Designing a minibinder against a Melghiribacillus thermohalophilus TATA-box binding protein

The target, this protein or possibly one domain of it: MKKRWLFPFISMILLSASWISHANANTEEDLKPLLNLHSFMHEENLPLTSFELMMRKTMKWEGEKTLEGVKQALHLNTPFKTATTNQSKKYYIENVHKKIGLSEQVIVIKEKGNLQPYVEIIYTLSGKKLDKNMMNSIEKHLNLAKSHIFQENTPIYTCLQSKTDAIIKNSLLDKFMHDHKVDLLHKLEEEDFLVISGYTDQWDVHVPISEDSKMNVQFSIRRGLDGMTYVTIGTPILTVEY

The starting binder, 66 residues in four helices: DRRFERLVKLFRKAKSPKEAVILLALFMRFARTFNIDSDEVREIRDYVREKFGNDYAIEYVRFFIP

Predicted structure:
């Protein structure tokens, strides 16, 4: 009788521990590319000048109700601004958390002429540094967005950029590809501009490029008109100016 | 932008669906940053549909262009 009652109790404890570990593993997996790419840049003496995290999805359009729901879900106080193009109407909020230096943007895109009641929502977090306070703020905002608008399995696009006056050797790309076991899929090389696209199994995020092939890293080196070199790394793709 | 124009030229000469998807991923950055008109993004999507088939273009829309 006592052993019979202990088995359910022990199972409840194990399920609770599994739940806690699962939540922590999801958080670590979401930010793993950000931390790994930041470590590479630090090891190569490439100062971080900016980062961006992005999520996107399709959601049902219910007019102003959808916009108010997004504001409430993200704890945003600023009214939506609008922008109209030939093909779409965009509703957006830009919010800067100045103490930390975190920029937050949400964009809702309604395609003109689309009779289906759907919109695209894009949520972006960006900043210029990755210290402990910034990481805590990123986690807080991502968790809020995932719990109300996105889902736990929503892919996170991660992009980091370094602006430097240092001379960048061709060995930098080879070192990146070696350190991250990147399988090269495509290389575009122009006079002042290099970008590669590849795959690594060090991250789970990816985009399909065929039925049986996928891509999850892009690496760019560009010489700017200002004489500076811009190194940009992203997964699964580049999402910032490179 | 001259980088955008070079990418469009390369995209039109893409030799495979894999190359086209990779080049289309590079367009996503320009579609967001340089305020590229939705007509241009839609034209690229329609070109992918025409050249590589509708089922393949649906996978593009899922990941690259709304």
């Amino acid at each position: 009788m006592k052993k019979r009652w202990l088995f359910p109790f022990i199972s409840m404890i194990l399920l609770s521990a599994s739940w806690i570990s699962h939540a922590n593993a999801n958080t670590e997996e979401d930010l793993k590319p950000l931390l790994n790419l930041h470590s590479f840049m630090h090891e190569e003496n490439l100062p971080l000048t900016s980062f961006e995290l992005m999520m996107r999805k399709t959601m049902k359009w219910e007019g102003e109700k959808t916009l108010e729901g997004v504001k409430q879900a993200l704890h945003l106080n600023t009214p939506f601004k609008t922008a109209t193009t030939n093909q779409s109407k965009k509703y957006y909020i830009e919010n800067v958390h100045k103490k930390i230096g975190l920029s937050e943007q949400v964009i809702v895109i309604k395609e003109k002429g689309n009779l289906q009641p759907y919109v695209e929502i894009i949520y972006t977090l960006s900043g210029k540094k990755l210290d402990k306070n910034m990481m805590n703020s990123i986690e807080k905002h991502l968790n809020l967005a995932k719990s109300h608008i996105f889902q736990e399995n929503t892919p996170i696009y991660t992009c980091l950029q370094s602006k430097t006056d240092a001379i960048i050797k061709n060995s930098l790309l080879d070192k990146f590809m070696h350190d991250h076991k990147v399988d090269l899929l495509h290389k575009l090389e122009e006079e002042d501009f290099l970008v590669i696209s590849g795959y690594t199994d060090q991250w789970d995020v990816h985009v399909p490029i065929s039925e049986d092939s996928k891509m999850n890293v892009q690496f760019s080196i560009r010489r700017g008109l200002d004489g500076m070199t811009y190194v940009t790394i992203g997964t699964p793709i580049l999402t910032v100016e490179y | 932008d001259r980088r955008f124009e070079r990418l469009v030229k390369l995209f039109r000469k893409a030799k495979s669906p894999k190359e086209a998807v990779i080049l289309l991923a590079l367009f996503m950055r320009f579609a967001r940053t340089f305020n590229i008109d939705s007509d241009e993004v839609r034209e690229i999507r329609d070109y992918v549909r025409e050249k590589f088939g509708n089922d393949y273009a649906i996978e593009y829309v899922r990941f690259f262009i709304p």

The site consists of target strands and neighboring loops. Nonpolar residues such as L188, V195 and I209 lie among polar and charged ones such as Q87, E111, H186, E190 and R222. Binder helix 2 makes much of the starting contact. All structures and binding effects here are predicted by computation, and none is measured. Each trial mutates the template, meaning the best design so far.

Trial 1. What does I22V do in binder helix 2? Result: it scores below the template. I22 rests against target H186, I209 and M215, whereas the valine variant has no reliable docking. Valine is one carbon shorter and probably fills this mostly nonpolar space less well.

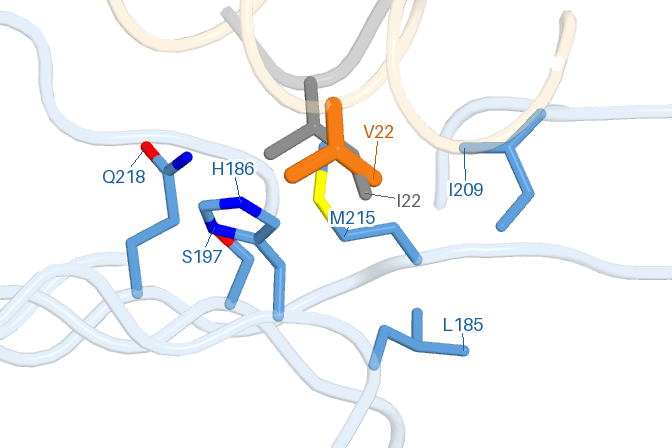
I22V near target H186, I209 and M215, with the old side chain gray, the new one orange and target residues blue. These views use one predicted model apiece and draw its polar contacts as dashes; some don't hold up in repeat predictions, and the text doesn't count them.

Trial 2. How does P66L, at the binder's last residue, fare? Result: it scores about level with the template and is not kept. Proline only grazes target R56, while leucine lies against target E120 in a shifted pose. Binder L23 gains contact with target H186, and binder S38 stops packing against target Q87. These changes may offset each other.

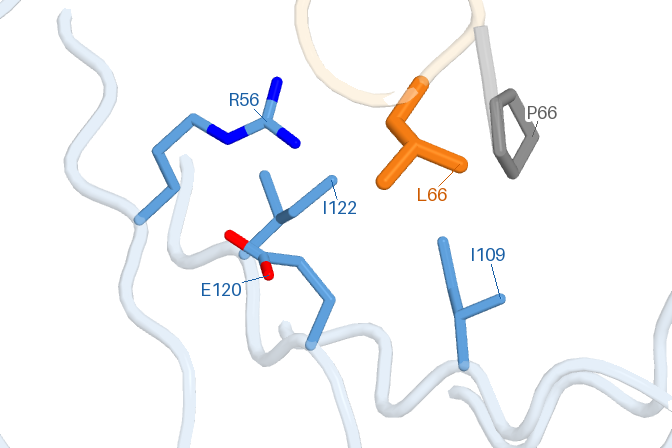
P66L near target R56, I109, E120 and I122, with the old binder laid onto the new pose.

Trial 3. What follows from pairing E19V in helix 2 with I65V near the binder's end? Result: the pair is predicted to impair binding severely. Binder E19 sits against target H186 and I65 only brushes target R56; the variant cannot be placed with confidence. Losing a polar partner for the histidine is a plausible cause, but neither mutation is isolated.

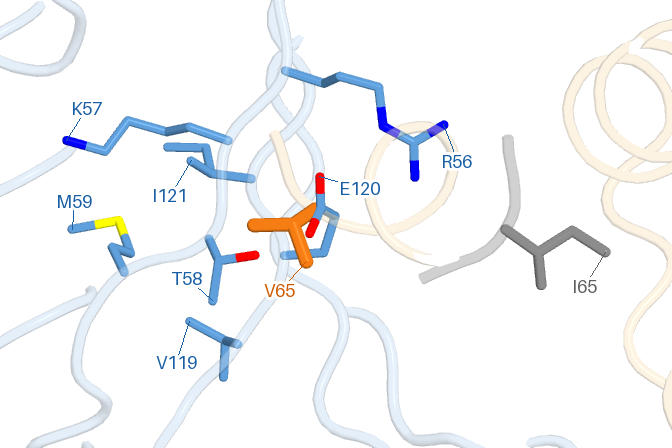
I65V near target R56, M59 and E120, with the variant laid onto the template's pose.

Trial 4. How do E19S and, in helix 4, F64W compare with the template? Result: together they score below it. The template sets E19 against target H186 and F64 against target V207 and I237, while the variant's placement is uncertain. Serine may be too short, tryptophan too bulky, or both.

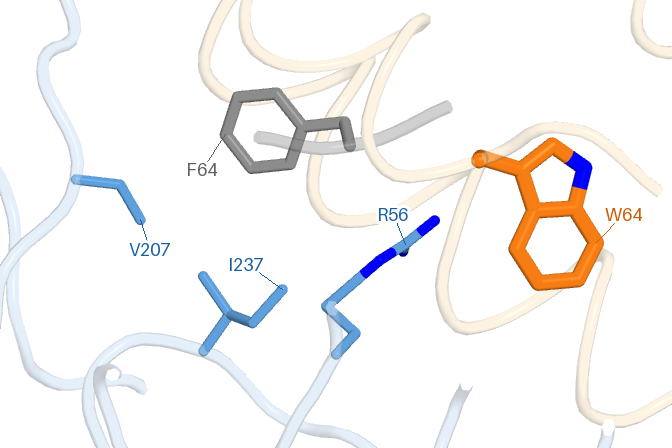
F64W near target R56, V207 and I237, with the variant laid onto the template's pose.

Trial 5. What happens with V21G in helix 2 and F63L in helix 4? Result: binding is predicted to be impaired. Binder V21 meets target I209, and F63 lightly touches target R56 and Y157. No dependable pose emerges for the variant. Glycine removes a nonpolar side chain and tends to destabilize helices, which could explain this, though F63L may contribute.

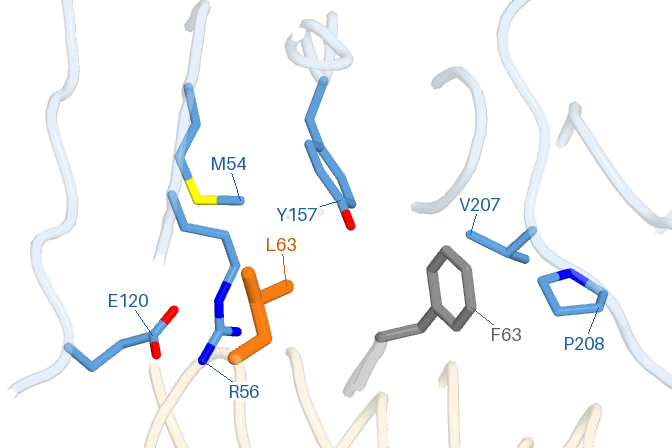
F63L near target R56, Y157, V207 and P208, with the variant laid onto the template's pose.

Trial 6. What comes of E19N with D39F in helix 3? Result: the variant scores far below the template and has no well-defined binding pose. Binder D39 hydrogen-bonds to target Q87, which a phenylalanine side chain cannot do, and asparagine is shorter than the glutamate lying on target H186. All three replacements of E19 so far do poorly, but each comes with a second mutation, so its importance is only suggested.

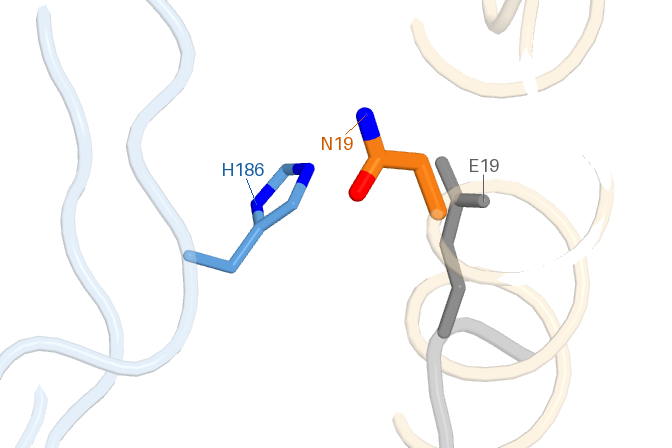
E19N beside target H186.

Trial 7. How does L10F in helix 1 fare alongside L26I in helix 2? Result: predicted binding is essentially unchanged, and the template stays. F10 keeps leucine's contact with target L188 and adds E190. I26 still meets target V195 but trades Y242 for L188. Meanwhile binder K18 leaves target S210 and binder I22 leaves target M215, so gains and losses may cancel.

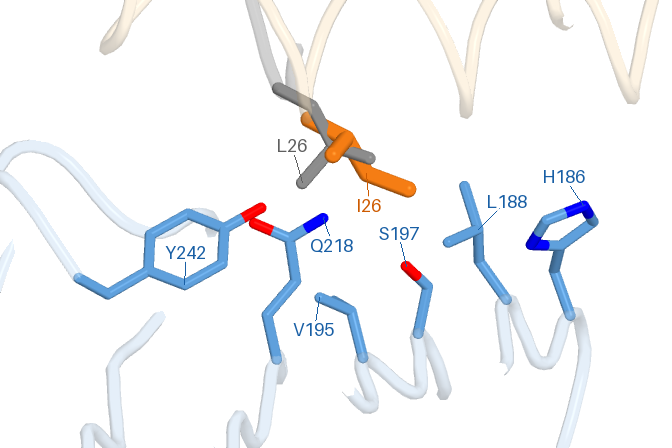
L26I near target H186, L188, V195 and Y242.

Trial 8. What does P66Y do at the binder's tip? Result: it scores about the same as the template and is set aside. Tyrosine lies against target I109 and I122, where proline only skims target R56. As with leucine, added contact brings no clear benefit, perhaps because a chain end is too mobile to exploit it.

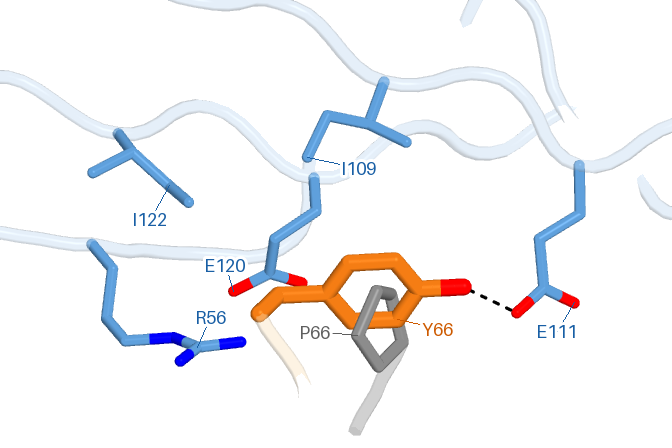
P66Y near target R56, I109 and I122, with the old binder laid onto the new pose.

Trial 9. What is the effect of K18A with R29Y, both in helix 2? Result: the pair scores above the template and is carried forward. Position 18 moves from target S210 to I209, a nonpolar partner suited to alanine. R29 lies along target T239, V240 and Y242, whereas Y29 rests on L238 and V240 and hydrogen-bonds to T232. Binder S38 loosens from target Q87. A ring with a hydroxyl seems to suit this mixed surface, but the credit cannot be divided between the mutations.

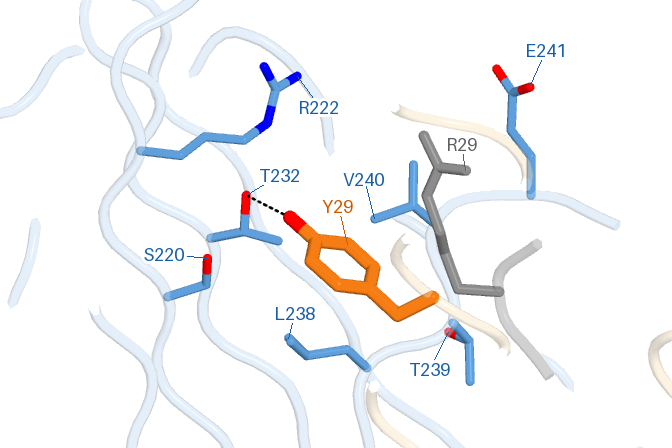
R29Y near target T232, L238, T239 and V240.

Trial 10. How does L26I fare alone? Result: it is predicted to improve binding and joins the template. Leucine here contacts only target V195, while isoleucine reaches both V195 and L188. Branching nearer the backbone apparently fits this nonpolar pair better. In trial 7, either L10F or the earlier background may have masked the benefit.

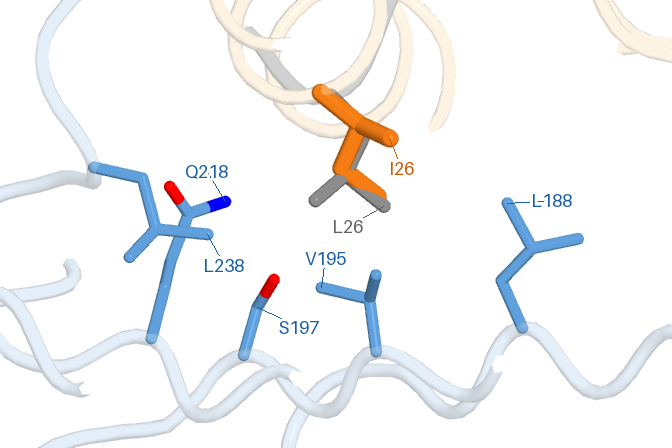
L26I near target L188, V195 and L238.

Trial 11. What happens when I26M accompanies S38V in helix 3? Result: the variant falls far below the template. Binder I26 spans target L188 and V195, S38 is only just in reach of target Q87, and the variant has no trustworthy docking. Flexible, unbranched methionine may lose isoleucine's fit, although valine could also disturb helix 3.

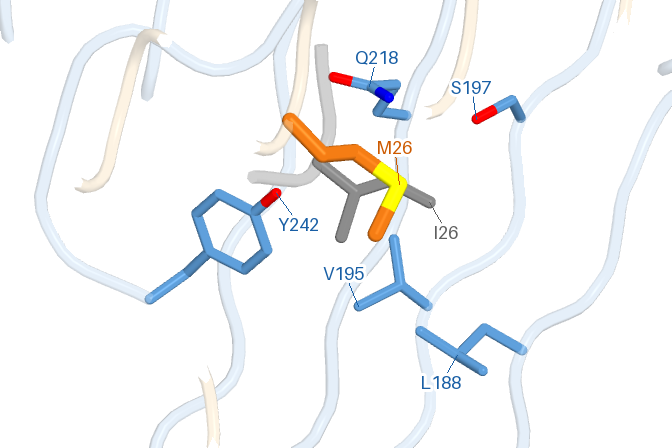
I26M near target L188, V195 and Y242.

Trial 12. How do S38K and F64G fare together? Result: they are predicted to impair binding greatly, and the complex becomes uncertain. In this template binder F64 leans on target E111, while S38 has little contact with target Q87. Glycine removes the whole ring and may loosen helix 4, but lysine's share of the damage is unknown.

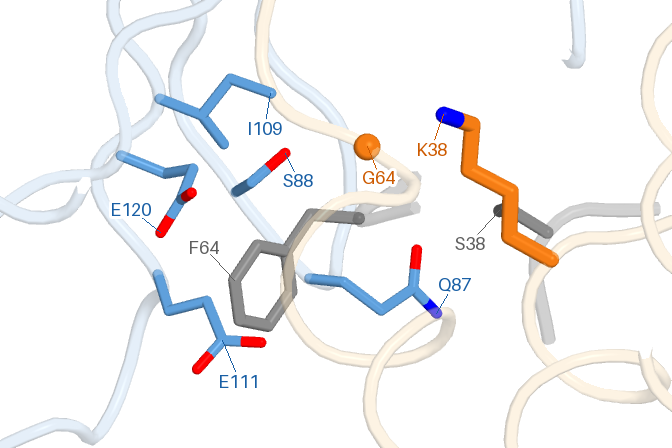
F64G and S38K near target Q87, I109 and E111, with the variant laid onto the template's pose.

Trial 13. What does F64K do by itself? Result: it scores far below the template. Lysine might be expected to pair with target E111, which the phenylalanine touches, yet no convincing pose is found. Position 64 may need nonpolar character, possibly to support the binder's own fold.

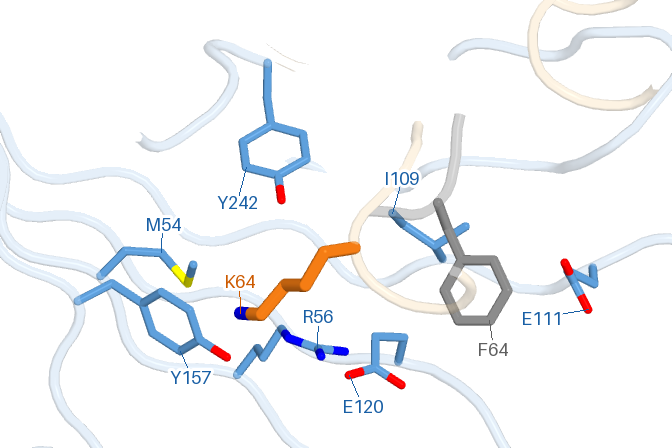
F64K near target R56, I109 and E111, with the variant laid onto the template's pose.

Trial 14. What follows from F30N in helix 2 and R42K in helix 3? Result: predicted binding is much impaired. F30 covers target F193 and V195, whereas N30 meets and hydrogen-bonds to target Y242. K42 retains little of arginine's contact with target Q87. Binder P66 gains Q87, but three links to the target disappear: R3 to D192, I22 to M215 and Y29 to T232. The new hydrogen bond is probably a poor exchange for nonpolar packing, though R42K may share the blame.

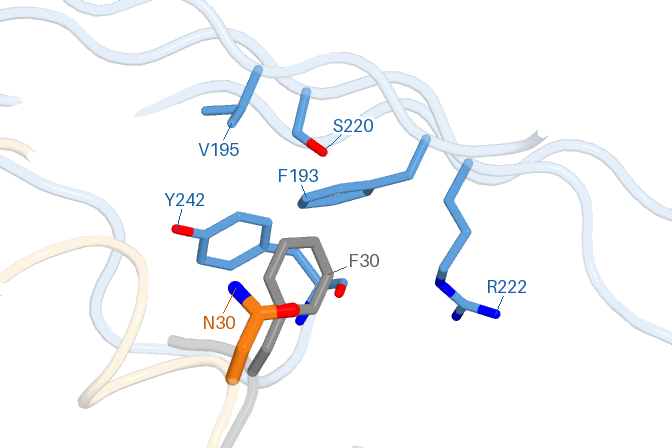
F30N near target F193, V195 and Y242.

Trial 15. How does E59D in helix 4 compare? Result: it scores on a par with the template and is not adopted. Both acids hydrogen-bond to target R56 through the binder's backbone, so side-chain length probably matters little. A salt bridge appears between binder R45 and target E111 without clear benefit.

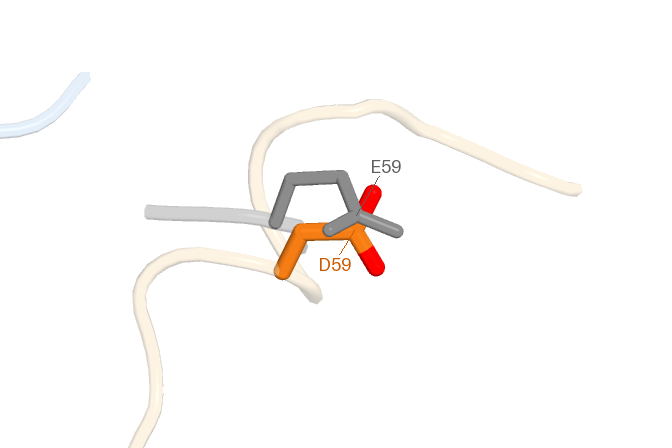
E59D, with no target residue close enough to be drawn.

Trial 16. What does L7F do in helix 1? Result: it scores far above the template and is kept. Leucine just grazes target L188, and phenylalanine just grazes target F193, so direct contact hardly explains the gain. Elsewhere, binder T33 settles against target R222, binder F34 meets target F193, and binder Y56 hydrogen-bonds to the backbone of target S210. The larger ring may adjust how the helices pack and so seat them better.

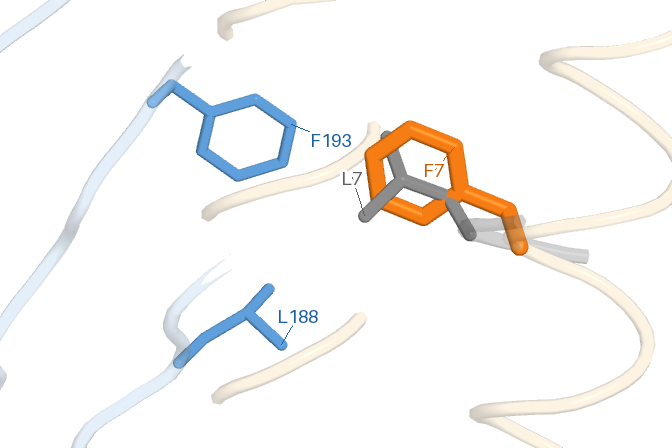
L7F near target L188 and F193.

Trial 17. What comes of T33Q with F34Y in helix 2? Result: they are predicted to impair binding. Q33 keeps little of threonine's contact with target R222, and Y34 leaves target F193 to brush D192 and R222. Binder R6 stops packing against target E190, binder L23 leaves target H186, and binder N54 loses its hydrogen bond to the target I209 backbone. The longer glutamine or the added hydroxyl may unseat the helix.

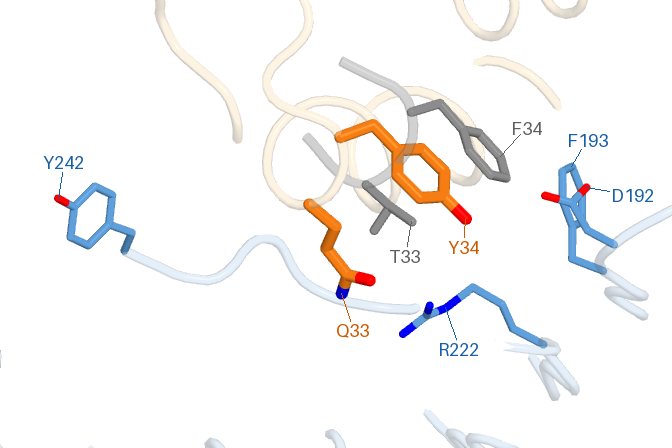
T33Q and F34Y near target D192, F193 and R222.

Trial 18. How do A57V and F64V in helix 4 fare? Result: they score about even with the template, which stays. A57 touches target P208 and I209, but V57 has no lasting contact. Binder M28 gains target V240, while binder L23, S38 and N54 lose interactions; the contacts do not explain why this costs so little. Neither F64 nor V64 steadily touches the target here, and tolerance of valine fits a nonpolar, structural role.

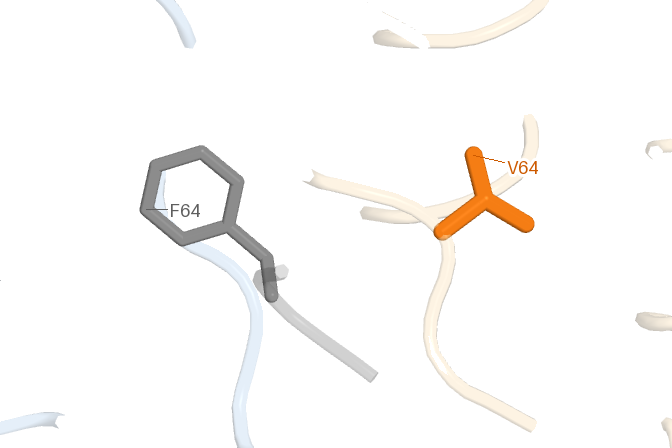
F64V, with the old binder laid onto the new pose and no target residue close enough to be drawn.

The best design carries L7F, K18A, L26I and R29Y. It scores far above the start and has a confidently predicted interface.

Its sequence: DRRFERFVKLFRKAKSPAEAVILLAIFMYFARTFNIDSDEVREIRDYVREKFGNDYAIEYVRFFIP

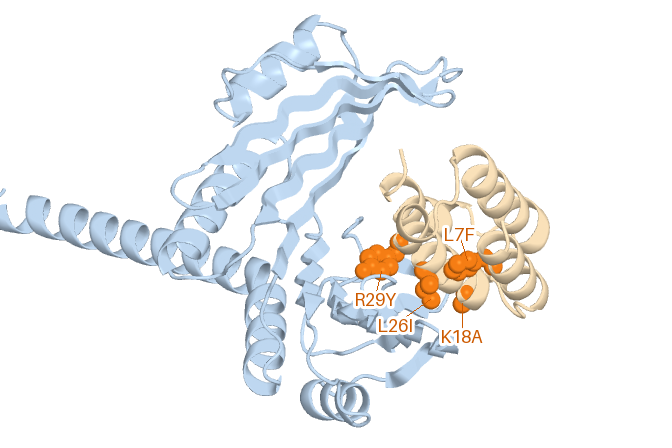
The final complex, with the target pale blue, the binder pale orange and side chains that differ from the start as orange spheres.

The predictions favor a closely fitted, largely nonpolar helix 2. Isoleucine suits binder position 22, against target H186, I209 and M215, and position 26, against target L188 and V195. Phenylalanine at 7 gives the largest gain, probably indirectly. Mutations made in pairs give weaker support for phenylalanines at 30 and 34 over target F193, compact threonine at 33 by target R222, valine at 21 by target I209 and glutamate at 19 by target H186. Alanine at 18 and tyrosine at 29, which hydrogen-bonds to target T232, are favored as a pair.

Around this core, binder Y56 and Y60 cover the target stretch from V207 to E211, and binder R3, R6 and R62 form salt bridges with target D192, E190 and E111, respectively. These positions are untested, whereas 59 and 66 tolerate the changes tried. The predictions argue against shortening I22 and against lysine at 64. Less certainly, they disfavor glycine at 21 or 64, methionine at 26, and more polar replacements for the phenylalanines at 30 and 34.